Designing a minibinder against YqfT

The target is the uncharacterized protein YqfT from Bacillus subtilis.

Target sequence: MILFQRIILQRLNQATADDLLKYSKQYGISLTRSQAVEVANLLYGKNVNIFNESERMRLLKQVETITSKETAQTVNELFKQFTS

Starting binder sequence: SDFEEAEQFERIVRKIARELRAAPPGSRRARRARALLRAFLELLRDGLRETRGQPDKRRLRRKIRRIIAYIERVLAQ

Modelled complex:
Amino acid sequence: MILFQRIILQRLNQATADDLLKYSKQYGISLTRSQAVEVANLLYGKNVNIFNESERMRLLKQVETITSKETAQTVNELFKQFTS
Amino acid sequence: SDFEEAEQFERIVRKIARELRAAPPGSRRARRARALLRAFLELLRDGLRETRGQPDKRRLRRKIRRIIAYIERVLAQ
């Protein structure tokens, strides 16, 4: 696994609700604390590999259900910046 | 290779810097571009830390340092 992909995946695997709230404010994404907790449960300790298309799309569908189509689309665009 | 990954990051960073320059000051687009540049900056600094003291990674570290300097200049503007 190449250097920066490994670093990104490690950060996602350790992401807490507080981390997600900080990131959402930084990126201008609307995210409530309740939503942040639910999304963090999808990531923390789950070893989700966003560089794998199937795993990424599964995660985004779950995020859409927790938040909205608009939010999931914004998150997908952010992932594309790192997965291209 | 790690070096090819850094070259890819450099291309992405330069694209985001162009988007920031084109965006109205204080806009949502400008804030998002700055946030992405800061995210890349943190990742690149982590990359330097992860490769510290590895002689075979000297070329990679030089590349990473150049990208960091570029981002710092862009964010200072």
């Amino acid at each position: 696994m190449i250097l920066f992909q490994r670093i990104i995946l490690q950060r996602l695997n350790q992401a807490t609700a507080d981390d997600l709230l900080k990131y959402s404010k930084q990126y201008g994404i609307s995210l409530t604390r309740s939503q942040a907790v639910e999304v963090a449960n999808l990531l923390y300790g789950k070893n989700v590999n966003i560089f794998n298309e199937s795993e990424r799309m599964r995660l985004l569908k779950q995020v859409e259900t927790i938040t909205s189509k608009e939010t999931a689309q914004t998150v997908n665009e952010l992932f594309k910046q790192f997965t291209s | 290779s790690d070096f090819e990954e850094a070259e890819q990051f450099e291309r992405i960073v330069r694209k985001i810097a162009r988007e920031l320059r084109a965006a109205p000051p204080g806009s949502r687009r400008a804030r998002r571009a700055r946030a992405l540049l800061r995210a890349f900056l943190e990742l690149l600094r982590d990359g330097l830390r992860e490769t510290r003291g590895q002689p075979d990674k000297r070329r990679l570290r030089r590349k990473i340092r150049r990208i960091i300097a570029y981002i710092e200049r862009v964010l200072a503007q």

Every structure and outcome here reflects how a prediction model sees the interface, and none comes from a laboratory measurement.

Q: What does I12V/D46E, in the binder's first and second helices, do to the starting design?

A: Predicted affinity increases, and this becomes the working design. Binder Glu46 lies against target Ile7 as Asp46 did, but gives up the salt bridge to target Arg11. Binder Val12, like the isoleucine before it, only grazes the target. These contacts do not explain the gain.

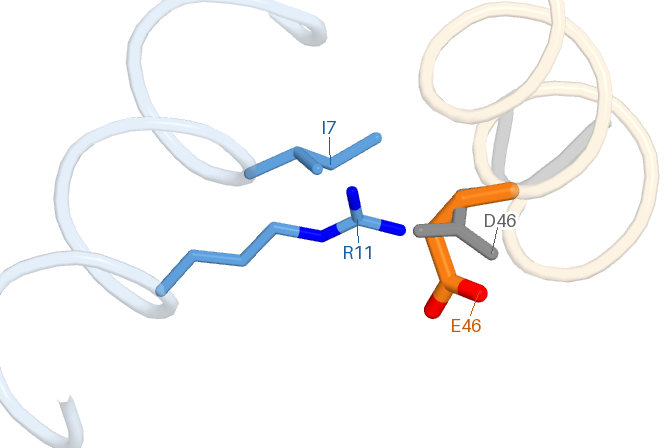
D46E beside target Ile7 and Arg11, with the old side chain gray, the new one orange and target residues blue. In every panel, a dashed line is a polar contact in that particular model; the description keeps to bonds found in a majority of the models.

Q: How does F9Y/R29T fare, again in the first and second helices?

A: It performs about the same in silico, so the working design stays. Binder Tyr9 keeps the phenylalanine's contact with target Phe4 and also reaches target Phe82, hydrogen bonding to its backbone. Binder position 29 has no stable contact before or after, but nearby Arg32, Ala35 and Leu36 lose contacts with target Tyr27.

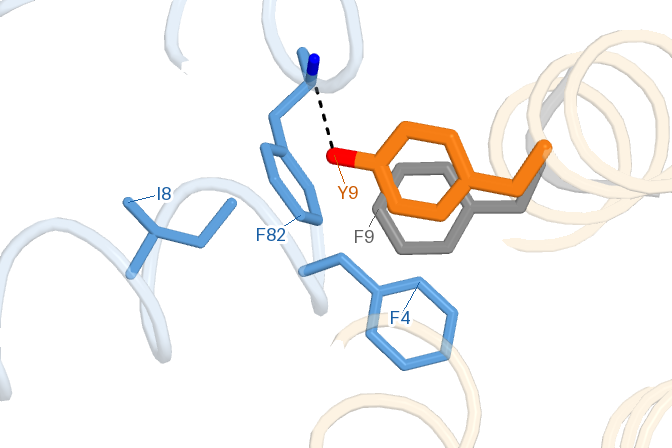
F9Y with target Phe4, Ile8 and Phe82.

Q: What about one change in each helix, F9V/G47I/L60Y?

A: By the model, this variant is far less likely to bind, and it is dropped. Binder Val9 still meets target Phe4, and Tyr60 rests on target Leu3. Binder Ile47 presses against target Leu3, Phe4 and Ile7, which glycine only brushed. Crowding is a possible cause, but this round cannot separate the changes.

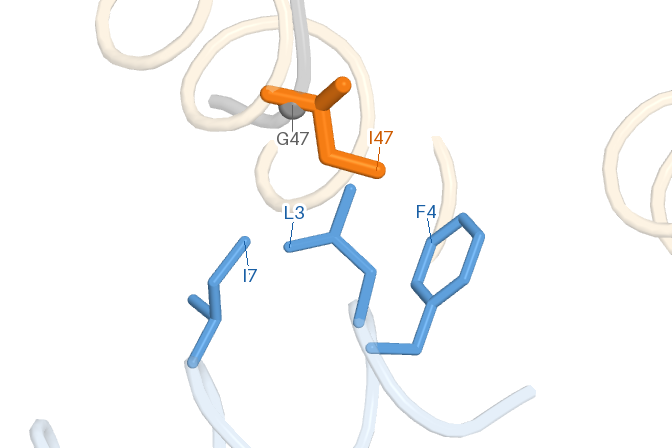
G47I with target Leu3, Phe4 and Ile7.

Q: Suppose the binder takes E5Y/G47V, in its first and second helices. What follows?

A: Predicted affinity decreases, and neither change is kept. Binder Glu5 hydrogen bonds to the backbone of target Leu3, Phe4 and Gln5, as suits a carboxylate at the start of a helix. Tyr5 trades those bonds for one to the backbone of target Phe82, while binder Val47 adds bulk against target Leu3, Phe4 and Ile7. Either change could be responsible.

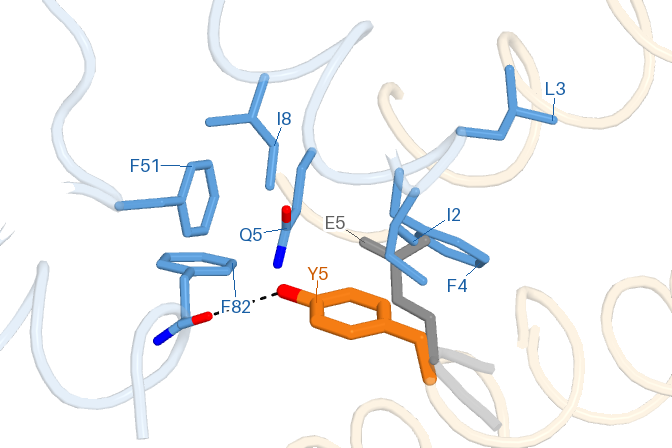
E5Y with target Ile2, Leu3, Phe4, Gln5 and Phe82.

Q: What happens with D2W alone, near the binder's amino terminus?

A: It underperforms in silico by a wide margin and is set aside. Binder Asp2 touches target Leu3 and hydrogen bonds to its backbone. Tryptophan touches target Ile2 and Leu3 but bonds to the backbone of Met1 instead. A small acid probably suits the start of this target helix better than a large ring does.

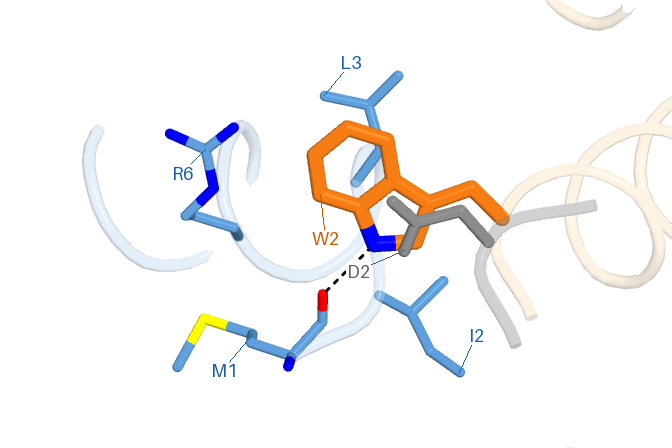
D2W with target Met1, Ile2, Leu3 and Arg6.

Q: And F40S, in the middle of the second helix?

A: Predicted affinity falls sharply, so the binder keeps Phe40. Its ring sits against target Phe82, which the small, polar serine hardly reaches. The likely cost is lost hydrophobic packing.

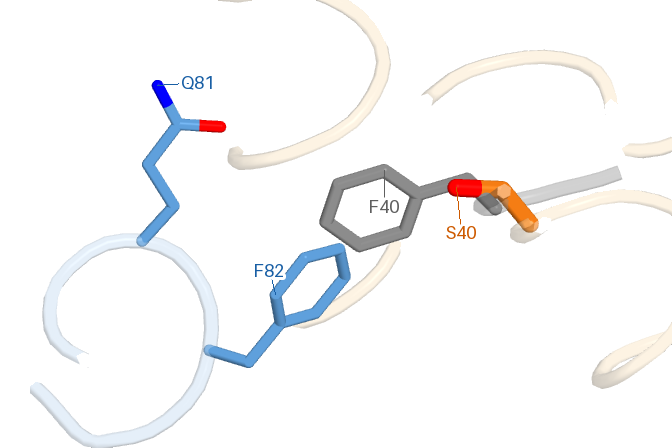
F40S with target Gln81 and Phe82.

Q: What does G47L, in the second helix, do by itself?

A: The model finds binding much less likely, and glycine stays. Binder Leu47 fills the space by target Leu3, Phe4 and Ile7, while binder Asp2 and Glu5 lose hydrogen bonds to the backbone there. Together with the isoleucine and valine rounds, this suggests that glycine leaves room the target helix needs. A new contact can come at the price of existing ones.

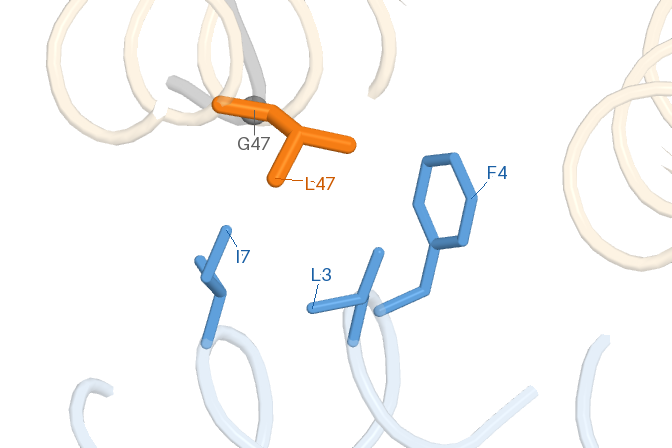
G47L with target Leu3, Phe4 and Ile7.

Q: Where does F9R/V12I lead, with the starting isoleucine restored in the first helix?

A: Predicted affinity holds roughly level, and the working design stands. Binder Arg9 still lies along target Phe4 and adds a hydrogen bond to the backbone of target Phe82, while Ile12 gains firmer contact with target Ser84. Binder Glu42 and Leu43 lose their hold on target Arg11, so gains and losses may cancel.

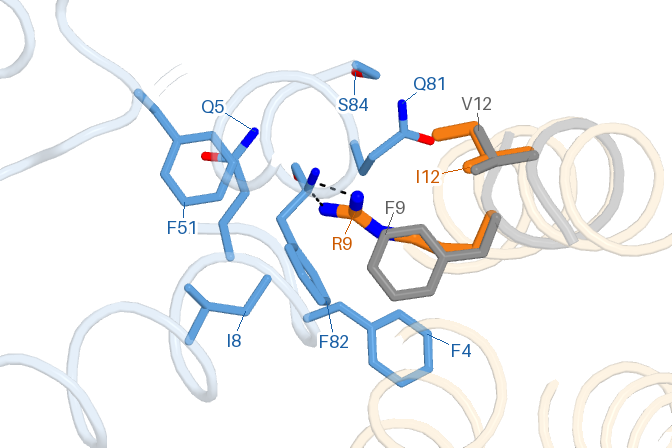
F9R/V12I with target Phe4, Gln81, Phe82 and Ser84.

Q: How does the design respond to L36D, in the second helix?

A: It badly underperforms in silico and is discarded. Binder Leu36 nestles among target Tyr27, Leu78, Gln81 and Phe82. Aspartate keeps only Gln81, to which it hydrogen bonds. That bond probably cannot repay the lost packing and the cost of placing a charge in a largely hydrophobic patch.

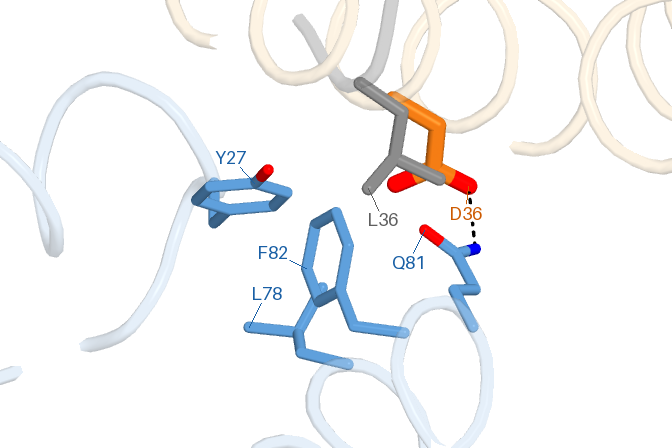
L36D with target Tyr27, Leu78, Gln81 and Phe82.

Q: What comes of A39F/L60K, in the second and third helices?

A: Predicted affinity decreases steeply, and both changes are left behind. Binder Ala39 touches target Phe82, and phenylalanine extends to target Ile8 and Tyr27 as well, but binder Asp2 loses its grip on target Leu3. Binder position 60 only skims the target either way. The ring may shift the fit, or lysine may unsettle the binder's own fold.

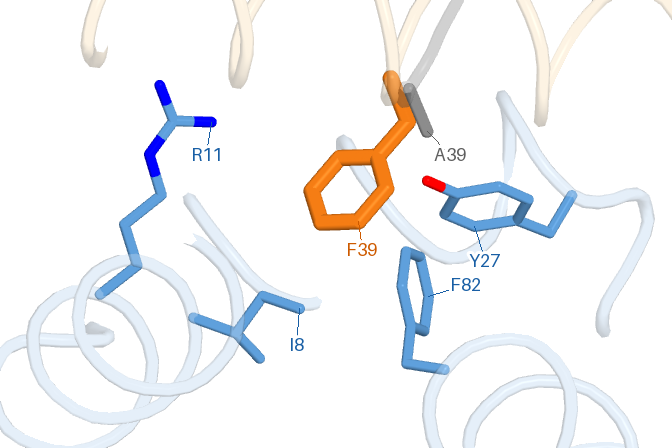
A39F with target Ile8, Arg11, Tyr27 and Phe82.

Q: What if the second helix carries F40L/L44I/G47R?

A: This design is much less likely to bind, by the model, and goes no further. Binder Leu40 retains target Phe82 and adds Phe4, but Ile44 loses the leucine's contact with that same Phe4. Binder Arg47 leans on target Leu3. The result fits crowding at position 47, though the other changes may contribute.

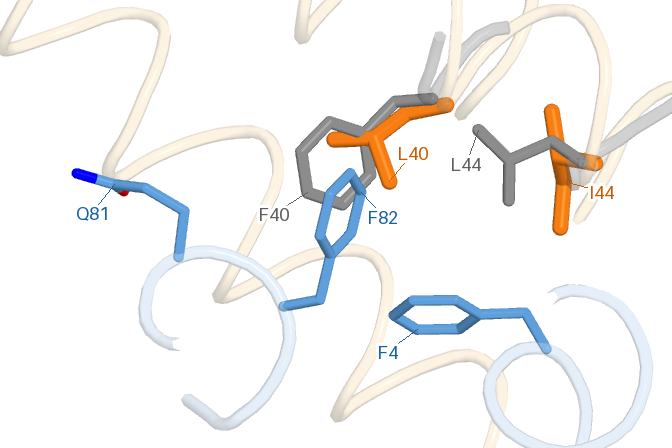
F40L/L44I with target Phe4, Gln81 and Phe82.

Q: How does F9Y, in the first helix, do on its own?

A: It outperforms the working design in silico and takes its place. Binder Tyr9 preserves the contact with target Phe4, adds one with Phe82 and hydrogen bonds to the Phe82 backbone, which a phenylalanine side chain cannot do. The gain comes even though binder Glu42 loses its salt bridge to target Arg11. By inference, R29T offset this benefit in the earlier pairing.

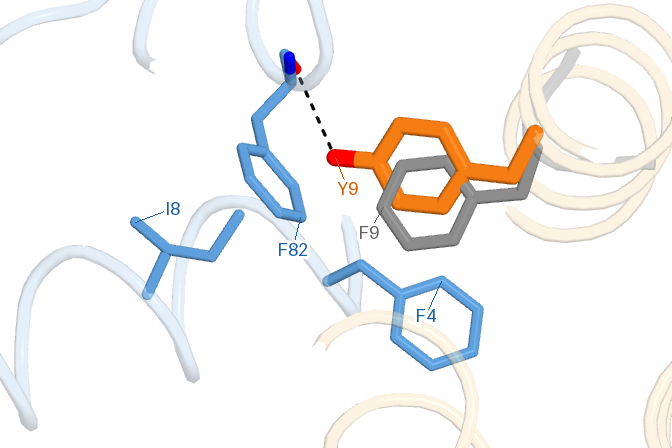
F9Y with target Phe4, Ile8 and Phe82.

Q: With binder Tyr9 in place, what does Q8R/A39T/E50R do across the first and second helices?

A: The model rates binding more likely, and all three changes enter the working design. Binder Arg8 keeps the contact with target Ser84 and adds hydrogen bonds to the backbone of Phe82 and Ser84. Binder Thr39 hydrogen bonds to target Tyr27 and rests against Phe82, both of which alanine only grazed. Binder Arg50 gives up a salt bridge to target Arg6, now a nearby like charge, but gains target Leu3 and a hydrogen bond to Gln10. The new bonds may outweigh the repulsion, although no single change can be credited.

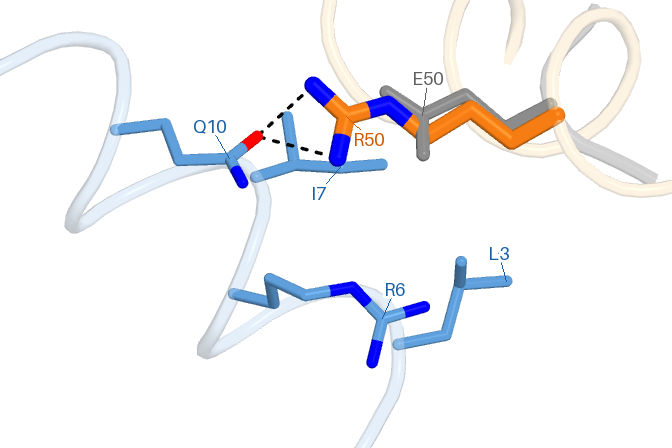
E50R with target Leu3, Arg6, Ile7 and Gln10.

Q: What is the effect of K15R, in the first helix?

A: Predicted affinity is essentially unchanged, so lysine remains. Both side chains hydrogen bond to target Gln81, which suggests that either long, basic donor serves here.

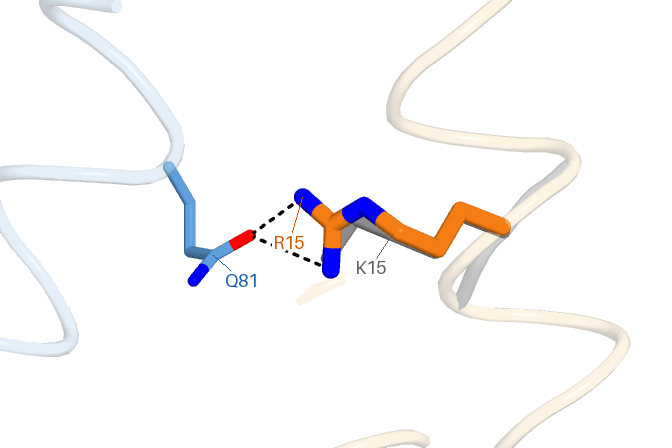
K15R with target Gln81.

Q: And T39I, in the second helix?

A: It roughly ties in silico, and threonine stays. Binder Ile39 loses the hydrogen bond to target Tyr27, keeps Phe82 and picks up Tyr23. Added hydrophobic contact may make up for the lost polar one.

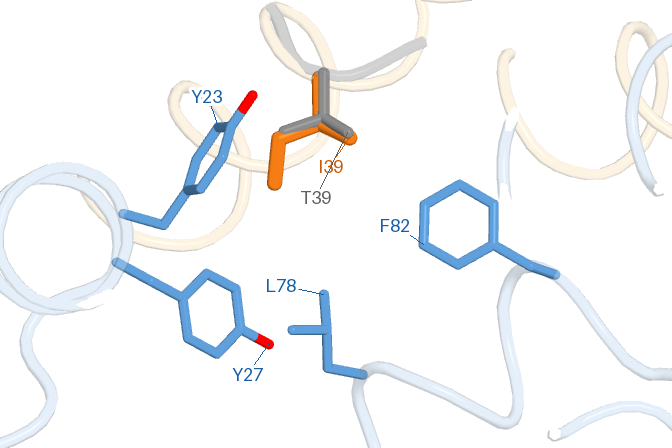
T39I with target Tyr23, Tyr27, Leu78 and Phe82.

The best design overall carries Q8R/F9Y/I12V/A39T/D46E/E50R. By the model it is far more likely to bind than the starting design, and its interface is predicted with confidence.

Final binder sequence: SDFEEAERYERVVRKIARELRAAPPGSRRARRARALLRTFLELLREGLRRTRGQPDKRRLRRKIRRIIAYIERVLAQ

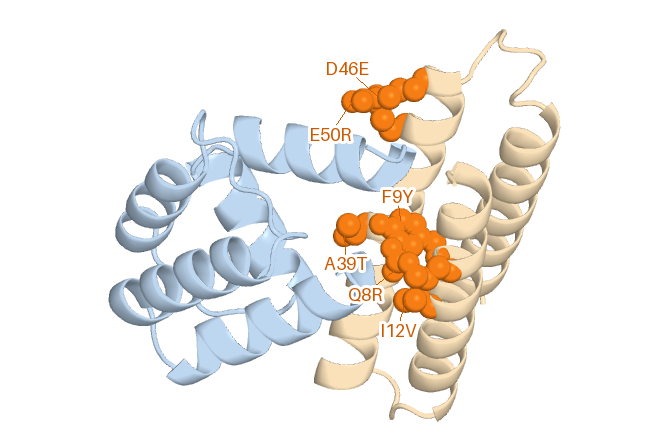
The whole final complex, with the target pale blue, the binder pale orange and side chains that differ from the start as orange spheres.

The predictions favor a binder that covers YqfT's hydrophobic surface around Phe4 and Phe82 and hydrogen bonds to the exposed backbone nearby. On the binder, Leu36 and Phe40 supply large nonpolar side chains, supported by Leu43, Leu44 and Ile64. Tyrosine at position 9 offers both a ring and a hydrogen bond, and is the only change that improves the prediction when made alone.

At the edges, the model prefers the acidic binder residues Asp2 and Glu5 against the start of the target's first helix, with the cleaner evidence for Asp2. Binder Arg8, Thr39 and Arg50 are favored as a group, as are Val12 and Glu46. Position 15 accepts lysine or arginine, and position 39 accepts a mid-sized threonine or isoleucine.

The predictions argue against tryptophan at binder position 2, an acid at 36, a small polar residue at 40 and, less certainly, a large ring at 39. They favor leaving position 47 as glycine, since every variant with a side chain there underperforms in silico.